A nanobody against a GNAT family acetyltransferase

How does a protein hold on to a surface where acidic side chains sit beside leucines? Carboxylates need polar partners when they lose their water, while leucines favor nonpolar company. Our nanobody faces this problem on an N-acetylglutamate synthase-like GNAT family acetyltransferase from Pseudoclavibacter helvolus.

Here is the target: MPELQTHITVTSLSSLEDAAAFREISEAWISRLFSVTADDRRLLDDPLGEILEPGGDVLLARAESGGVLGCVALLPYGEGVFELAKMGVSPEAQGAGVGRRLVAAAIERAPQLGGRVVFLGSHSTLLPALHLYETAGFTRITREQLPVADYYARADTFMRLELG

And the starting nanobody: QVQLVESGGGLVQAGGSLRLSCAASGYTLSTGMTGWYRQAPGKERELVAGIYSRISLTYYADSVKGRFTISRDNAKNTVYLQMNSLKPEDTAVYYCAARTRSFRGKIYWGQGTQVTVSS

Predicted complex (target, then binder):
Amino acid sequence: MPELQTHITVTSLSSLEDAAAFREISEAWISRLFSVTADDRRLLDDPLGEILEPGGDVLLARAESGGVLGCVALLPYGEGVFELAKMGVSPEAQGAGVGRRLVAAAIERAPQLGGRVVFLGSHSTLLPALHLYETAGFTRITREQLPVADYYARADTFMRLELG
Amino acid sequence: QVQLVESGGGLVQAGGSLRLSCAASGYTLSTGMTGWYRQAPGKERELVAGIYSRISLTYYADSVKGRFTISRDNAKNTVYLQMNSLKPEDTAVYYCAARTRSFRGKIYWGQGTQVTVSS
């Protein structure tokens, strides 16, 4: 595996320094597709209060040097429903399997948080991400099958993973 | 109806102390996150200190660590900010905020209290 020569660890967000890294990576991905929404700003400004306190998590992939290579959030909608969101990998770490490591860690983490189902919204033009999710066991669903009433208009592809 | 009422602001000399209070009605502060934010003229509002009830975390911004202490009196449904060794750069409007523990829950804000630190 490519990362046998590079040690990548995945840990939960636990500091303001972690929060700043999460914000920077997430803003870069959102800005490439769309403008940052008010809801996005709220989550990125205080992930401890908006994500962790309600029972979710934010996972950060780190190099041996301590640098953050990527992130993903598990947003806690309640009743065991989680959204896998804010997935991002720094440009310098592309191709090193960071995204795969983050998705695997999120799938392992969600049941520990009481998760029964993880869903996500993505875009049909993001082929590498969609392949990654499919390989990890996510299956396609329609917008009407989402466990939430309103979801970002900019998303056109939806997936779900049952955990138990 | 939820209300957060701050008090304790004012003018103080550098090196001095103030204690801010935030009394809540219509909402129980211990059920979620409670914090103090501040906004200086021309700057963005920033989190100064927070109590995260579920994850059992008390947080301070680097600029105030060792000088400020947040605390909560659940019986009085009141959160406090003890501010010691105040500096002119602490001058700002200080806001109490409370967030429900539910995802995308409401954020309640007080009207703010002015703290001015003179040299």
């Amino acid at each position: 595996m490519p990362e046998l020569q590079t040690h990548i660890t995945v840990t939960s967000l636990s500091s303001l320094e972690d929060a700043a890294a999460f914000r920077e990576i997430s803003e870069a991905w959102i800005s490439r597709l769309f403008s940052v929404t008010a809801d996005d700003r709220r989550l990125l400004d205080d992930p401890l209060g908006e994500i962790l306190e309600p029972g979710g998590d934010v996972l950060l992939a780190r190099a041996e040097s301590g640098g953050v290579l990527g992130c993903v959030a598990l947003l806690p909608y309640g009743e065991g429903v989680f959204e896998l969101a804010k997935m991002g990998v720094s440009p310098e770490a592309q191709g090193a399997g960071v995204g795969r490591r983050l998705v695997a860690a999120a799938i392992e983490r969600a049941p520990q948080l009481g998760g029964r189902v993880v869903f996500l919204g993505s875009h049909s033009t993001l082929l590498p991400a969609l392949h990654l999710y499919e390989t990890a066991g996510f299956t396609r669903i329609t917008r009407e099958q989402l466990p939430v009433a309103d979801y970002y208009a900019r998303a056109d592809t939806f997936m779900r993973l049952e955990l138990g | 109806q939820v209300q957060l009422v701050e008090s304790g602001g004012g003018l103080v000399q550098a090196g001095g102390s103030l204690r801010l209070s935030c009394a809540a009605s219509g909402y129980t502060l211990s059920t979620g996150m409670t914090g103090w934010y501040r906004q200086a003229p021309g700057k963005e509002r920033e989190l100064v200190a927070g109590i995260y009830s579920r994850i059992s975390l008390t947080y301070y911004a680097d600029s105030v660590k060792g000088r400020f202490t947040i605390s909560r009196d659940n019986a009085k449904n009141t959160v406090y900010l003890q501010m010691n060794s105040l500096k002119p750069e602490d001058t700002a409007v200080y806001y109490c905020a409370a967030r429900t523990r539910s995802f995308r829950g409401k954020i309640y804000w007080g009207q703010g209290t002015q703290v001015t630190v003179s040299s």

All structures are modelled, and each mutation's effect is inferred from the predicted interface, not measured. Numbering is sequential along each chain, and each step mutates the current lead, the best nanobody so far.

We begin in CDR3, with leucine in place of Phe103 and tyrosine in place of Arg104. Predicted affinity is essentially unchanged. Leucine keeps the target's Leu75, Pro76 and Tyr77 but loses its Leu43, while tyrosine picks up target Leu43 and Asp39, perhaps compensating. Neither is kept.

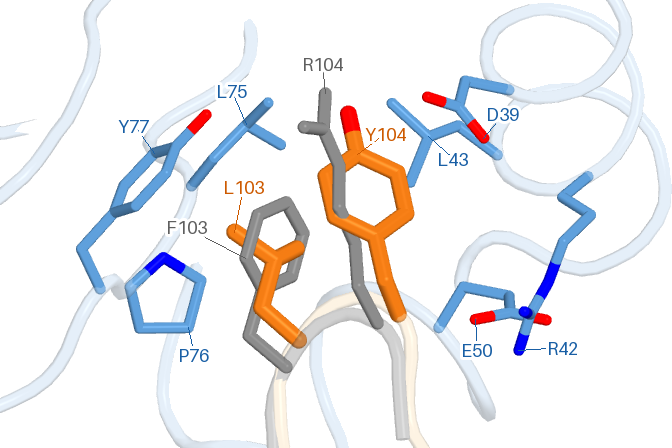
Leu103 and Tyr104 near target Leu43 and Tyr77, with old side chains gray, new ones orange and target residues blue. The close-ups each come from a single predicted structure, whose polar contacts are dashed; the description keeps to bonds found in a majority of the models.

Next come tryptophan in place of Met33, leucine in place of Arg54 and tryptophan in place of Tyr59. Predicted affinity falls sharply. Arg54 had hydrogen-bonded to target Leu52 and Glu53, and Tyr59 lay against target Leu16. The variant cannot be placed reliably, so the cause stays open.

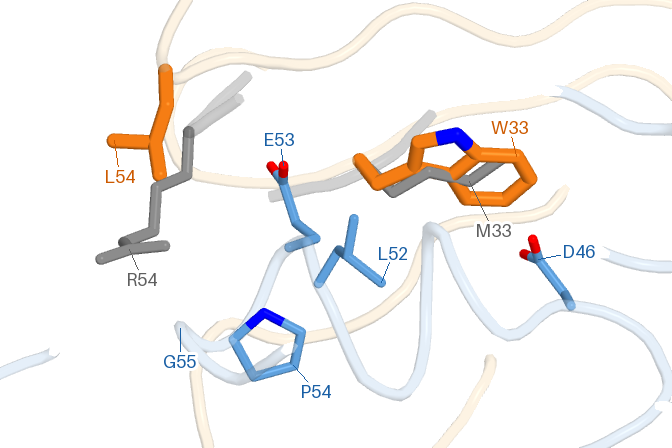
Leu54 and Trp33, overlaid on the earlier pose near target Leu52 and Glu53.

Serine in place of Arg101, with alanine in place of Gly105, is predicted to improve binding. Arginine only grazed target Glu53, whereas serine packs against it and forms a hydrogen bond, suggesting that a short donor fits better. Ala105 preserves a backbone hydrogen bond to target Arg42. Either may contribute, and both enter the lead.

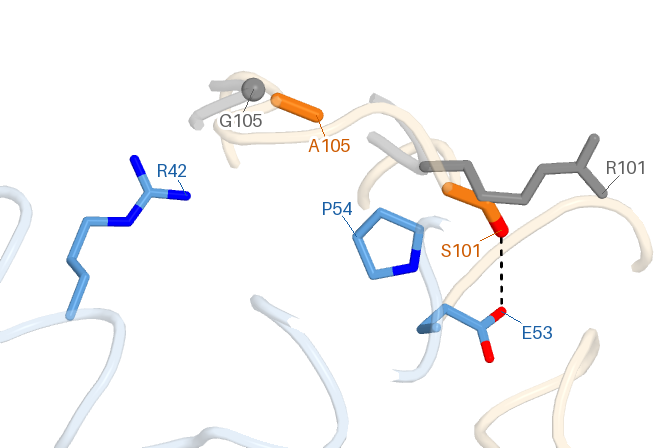
Ser101 and Ala105 with target Glu53 and Arg42.

Now take glutamate in place of Gly32, lysine in place of Arg99 and alanine in place of Ser101. This step is expected to reduce affinity. Arg99's salt bridges to target Asp46 and Glu50 disappear, as does Ser101's hydrogen bond to target Glu53. Added negative charge near that glutamate may also hurt.

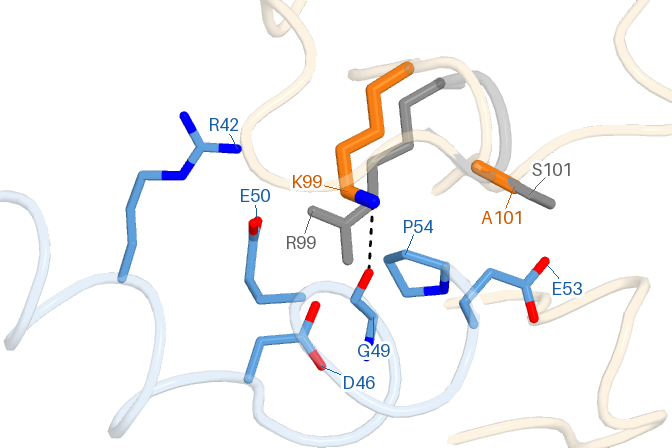
Lys99 and Ala101 near target Asp46, Glu50 and Glu53.

With methionine in place of Leu57, in CDR2, predicted affinity is higher. The longer, flexible side chain stays against target Leu48 and also reaches target Ser15. That reach plausibly explains the gain, although the nanobody's Arg99 loses its salt bridge to target Asp46. Met57 carries forward.

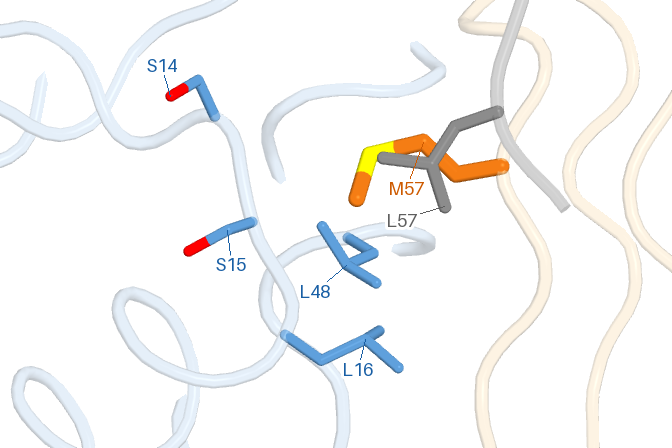
Met57 with target Ser15 and Leu48.

Phenylalanine in place of Tyr52, glycine in place of Ser101 and lysine in place of Arg104 are together predicted to impair binding severely. The replaced residues had hydrogen-bonded to target Asp46, Glu53 and Tyr77, respectively. Those bonds all vanish, which may explain the drop even though the ring at 52 retains most of its packing.

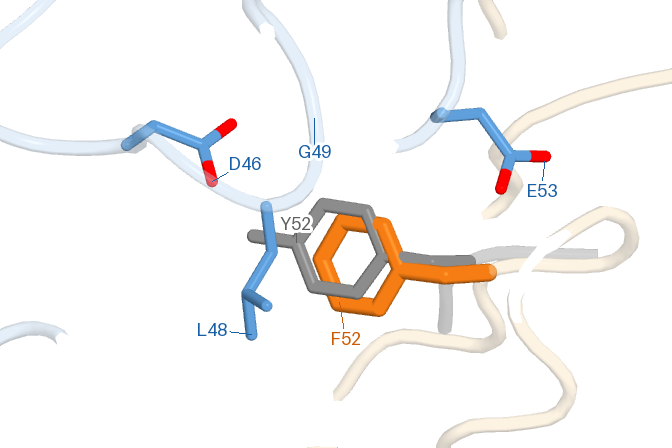
Phe52 among target Asp46, Leu48, Gly49 and Glu53.

The next step puts isoleucine in place of Tyr52, glutamate in place of Ser53 and alanine in place of Ser101. Expected affinity is far lower. No trustworthy pose emerges, but removing hydroxyls that bonded to target Asp46 and Glu53 while adding an acid probably suits this acidic patch poorly.

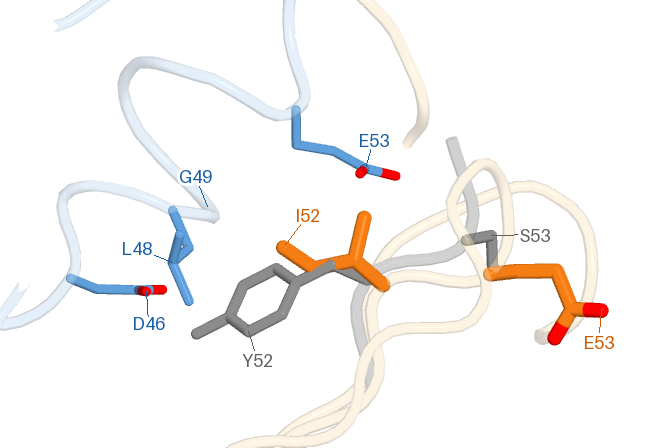
The nanobody's Ile52 and Glu53, overlaid on the earlier pose near target Asp46 and Glu53.

Back in CDR3, lysine in place of Arg99, proline in place of Phe103 and leucine in place of Ile107 are expected to enhance affinity. Proline trades target Leu75 for Gly78, still touching target Pro76 and Tyr77, and may stiffen the loop. Lysine keeps a hydrogen bond to the backbone of target Gly49. The salt bridge to target Glu50 and contacts with target Arg42 are lost, so contacts alone do not explain the gain. All three join the lead.

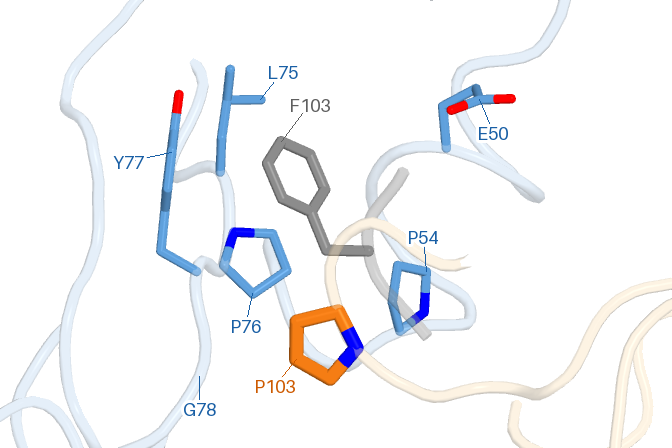
Pro103 beside target Pro76, Tyr77 and Gly78.

Threonine in place of Ser102 leaves predicted binding about level. Either residue merely brushes target Pro54, and serine stays.

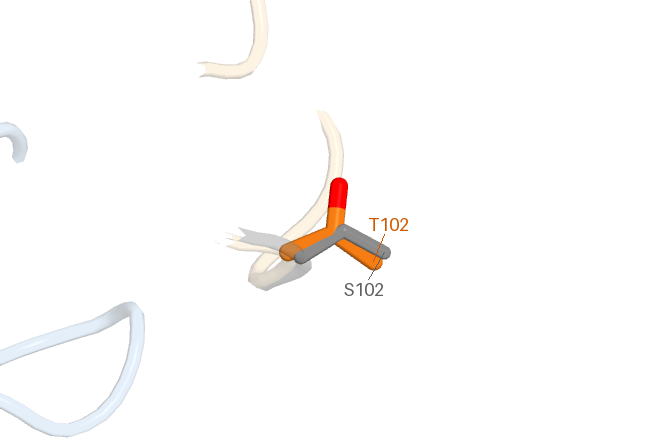
Thr102, with no target residue close enough to draw.

Isoleucine in place of Thr58 makes little difference to expected affinity. This CDR2 position only skims target Leu16, before and after, and the current lead stands.

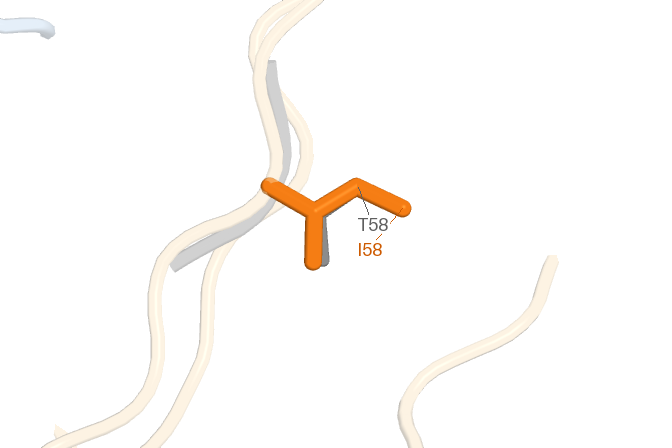
Ile58, with no target residue near enough to show.

Leucine in place of Tyr52 is predicted to impair binding greatly. Tyrosine had hydrogen-bonded to target Asp46 and nestled against target Leu48, Gly49 and Glu53. With leucine the pose becomes uncertain, suggesting that hydrophobic bulk alone is not enough.

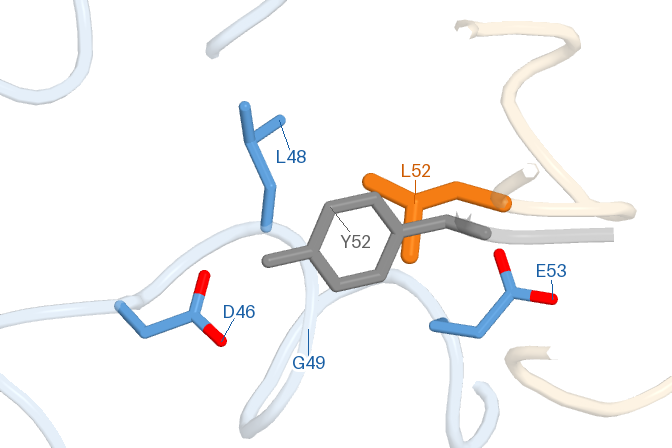
Leu52 with target Asp46, Leu48, Gly49 and Glu53.

With methionine in place of Ile55 and lysine in place of Pro103, predicted affinity is much lower. Ile55 had rested on target Leu48 and Leu52, and Pro103 on the strand around target Tyr77. Either fit might be disrupted, but there is no dependable pose to tell us.

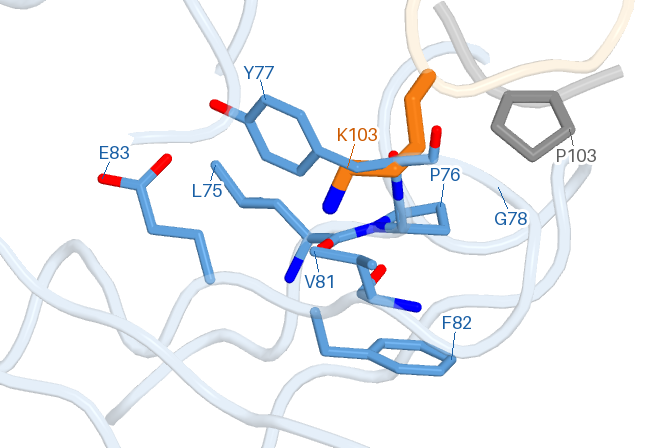
Lys103, overlaid on the earlier pose near target Pro76, Tyr77 and Gly78.

Alanine in place of the nanobody's Ser53 is roughly neutral for predicted binding. Its hydrogen bond to target Glu53 uses the backbone and survives. A salt bridge appears between the nanobody's Arg104 and target Asp150 without evident benefit, and serine is retained.

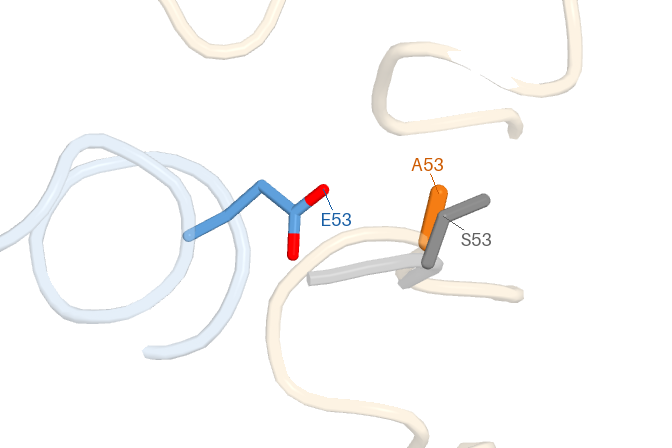
The nanobody's Ala53 beside target Glu53.

Phenylalanine in place of Tyr59 is expected to reduce affinity. Both rings lie against target Leu16, so the hydroxyl seems to matter for a reason the contacts do not reveal.

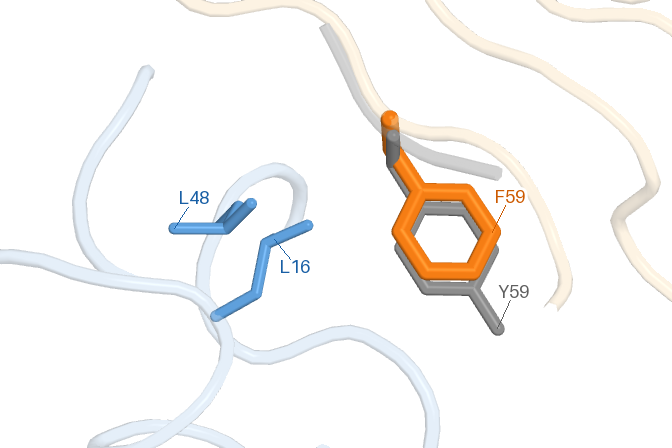
Phe59 near target Leu16 and Leu48.

Now consider aspartate in place of Thr28, alanine in place of Thr34 and isoleucine in place of Thr58. Predicted affinity rises, and this becomes the current lead. The CDR1 positions, 28 and 34, make no lasting target contact, and Ile58, neutral alone, still only grazes target Leu16. An indirect effect on loop shape is possible, but the contacts offer no explanation.

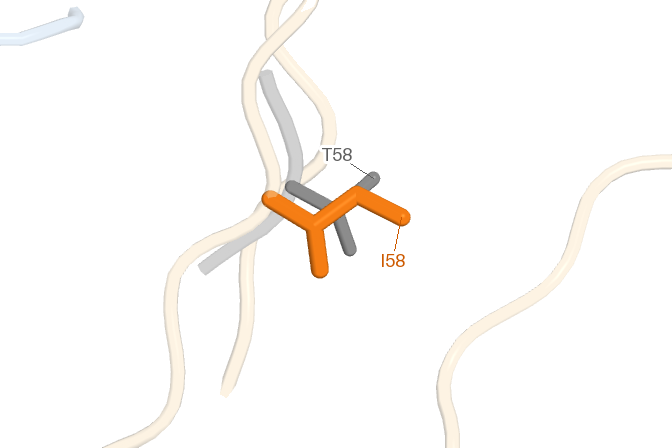
Ile58, with no target residue within drawing range.

Valine in place of Tyr52 lowers predicted affinity steeply. The complex cannot be modelled with confidence. Presumably valine is too short to fill the ring's space, and it has no hydroxyl for target Asp46.

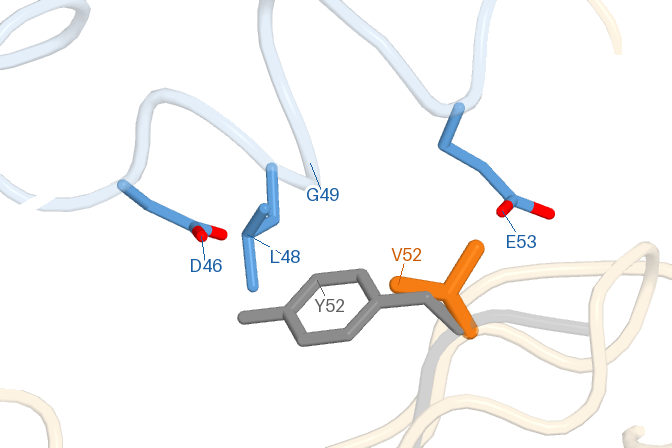
Val52, overlaid on the earlier pose near target Asp46 and Leu48.

Alanine in place of Ile55, leucine in place of Met57 and arginine in place of Ser101 are expected to reduce affinity drastically. Ile55 had covered target Leu48 and Leu52, Met57 reached target Ser15, and Ser101 bonded to target Glu53. All could suffer, but the pose is too uncertain to say which does.

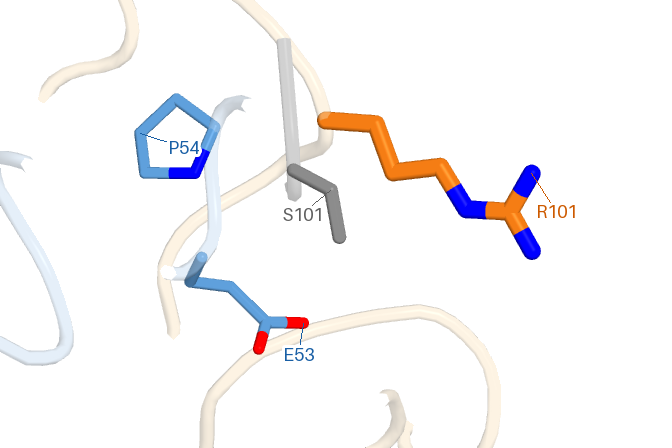
Arg101, overlaid on the earlier pose near target Glu53 and Pro54.

The best design overall therefore carries Asp28, Ala34, Met57, Ile58, Lys99, Ser101, Pro103, Ala105 and Leu107. Its interface is confidently modelled, and its predicted affinity is far above that of the start.

Here is its sequence: QVQLVESGGGLVQAGGSLRLSCAASGYDLSTGMAGWYRQAPGKERELVAGIYSRISMIYYADSVKGRFTISRDNAKNTVYLQMNSLKPEDTAVYYCAAKTSSPRAKLYWGQGTQVTVSS

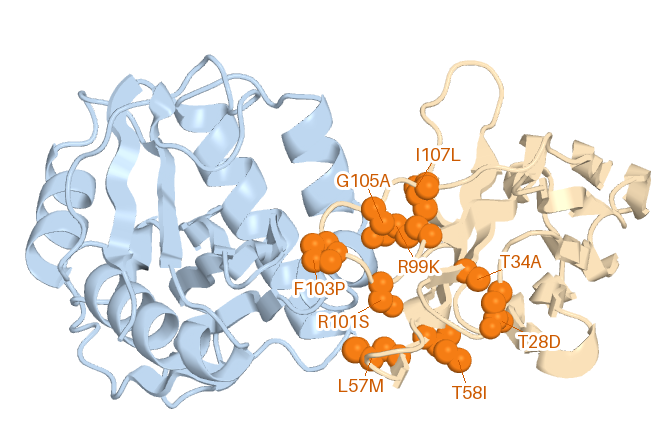
The final complex, with the target pale blue, the nanobody pale orange and mutated side chains as orange spheres.

So what does this target want? The predictions favor a CDR2 built around Tyr52, whose ring lies on the target's helix and whose hydroxyl can bond to its Asp46. Nearby, they favor nonpolar Ile55 and Met57 over target Leu48, tyrosine at 59 against target Leu16, and backbone hydrogen bonds from positions 53 to 55 to target Glu53.

In CDR3, they favor a small hydrogen-bond donor at 101 for target Glu53, a long donor at 99 for the backbone of target Gly49, and proline at 103 with Arg104 against target Tyr77, although these positions only ever change in combination. Extra salt bridges are not reliably rewarded, despite the acidic surface. The predictions argue most clearly against aliphatic residues at 52 and against removing the hydroxyl at 59, and more tentatively against replacing Ile55 or placing acids near target Glu53.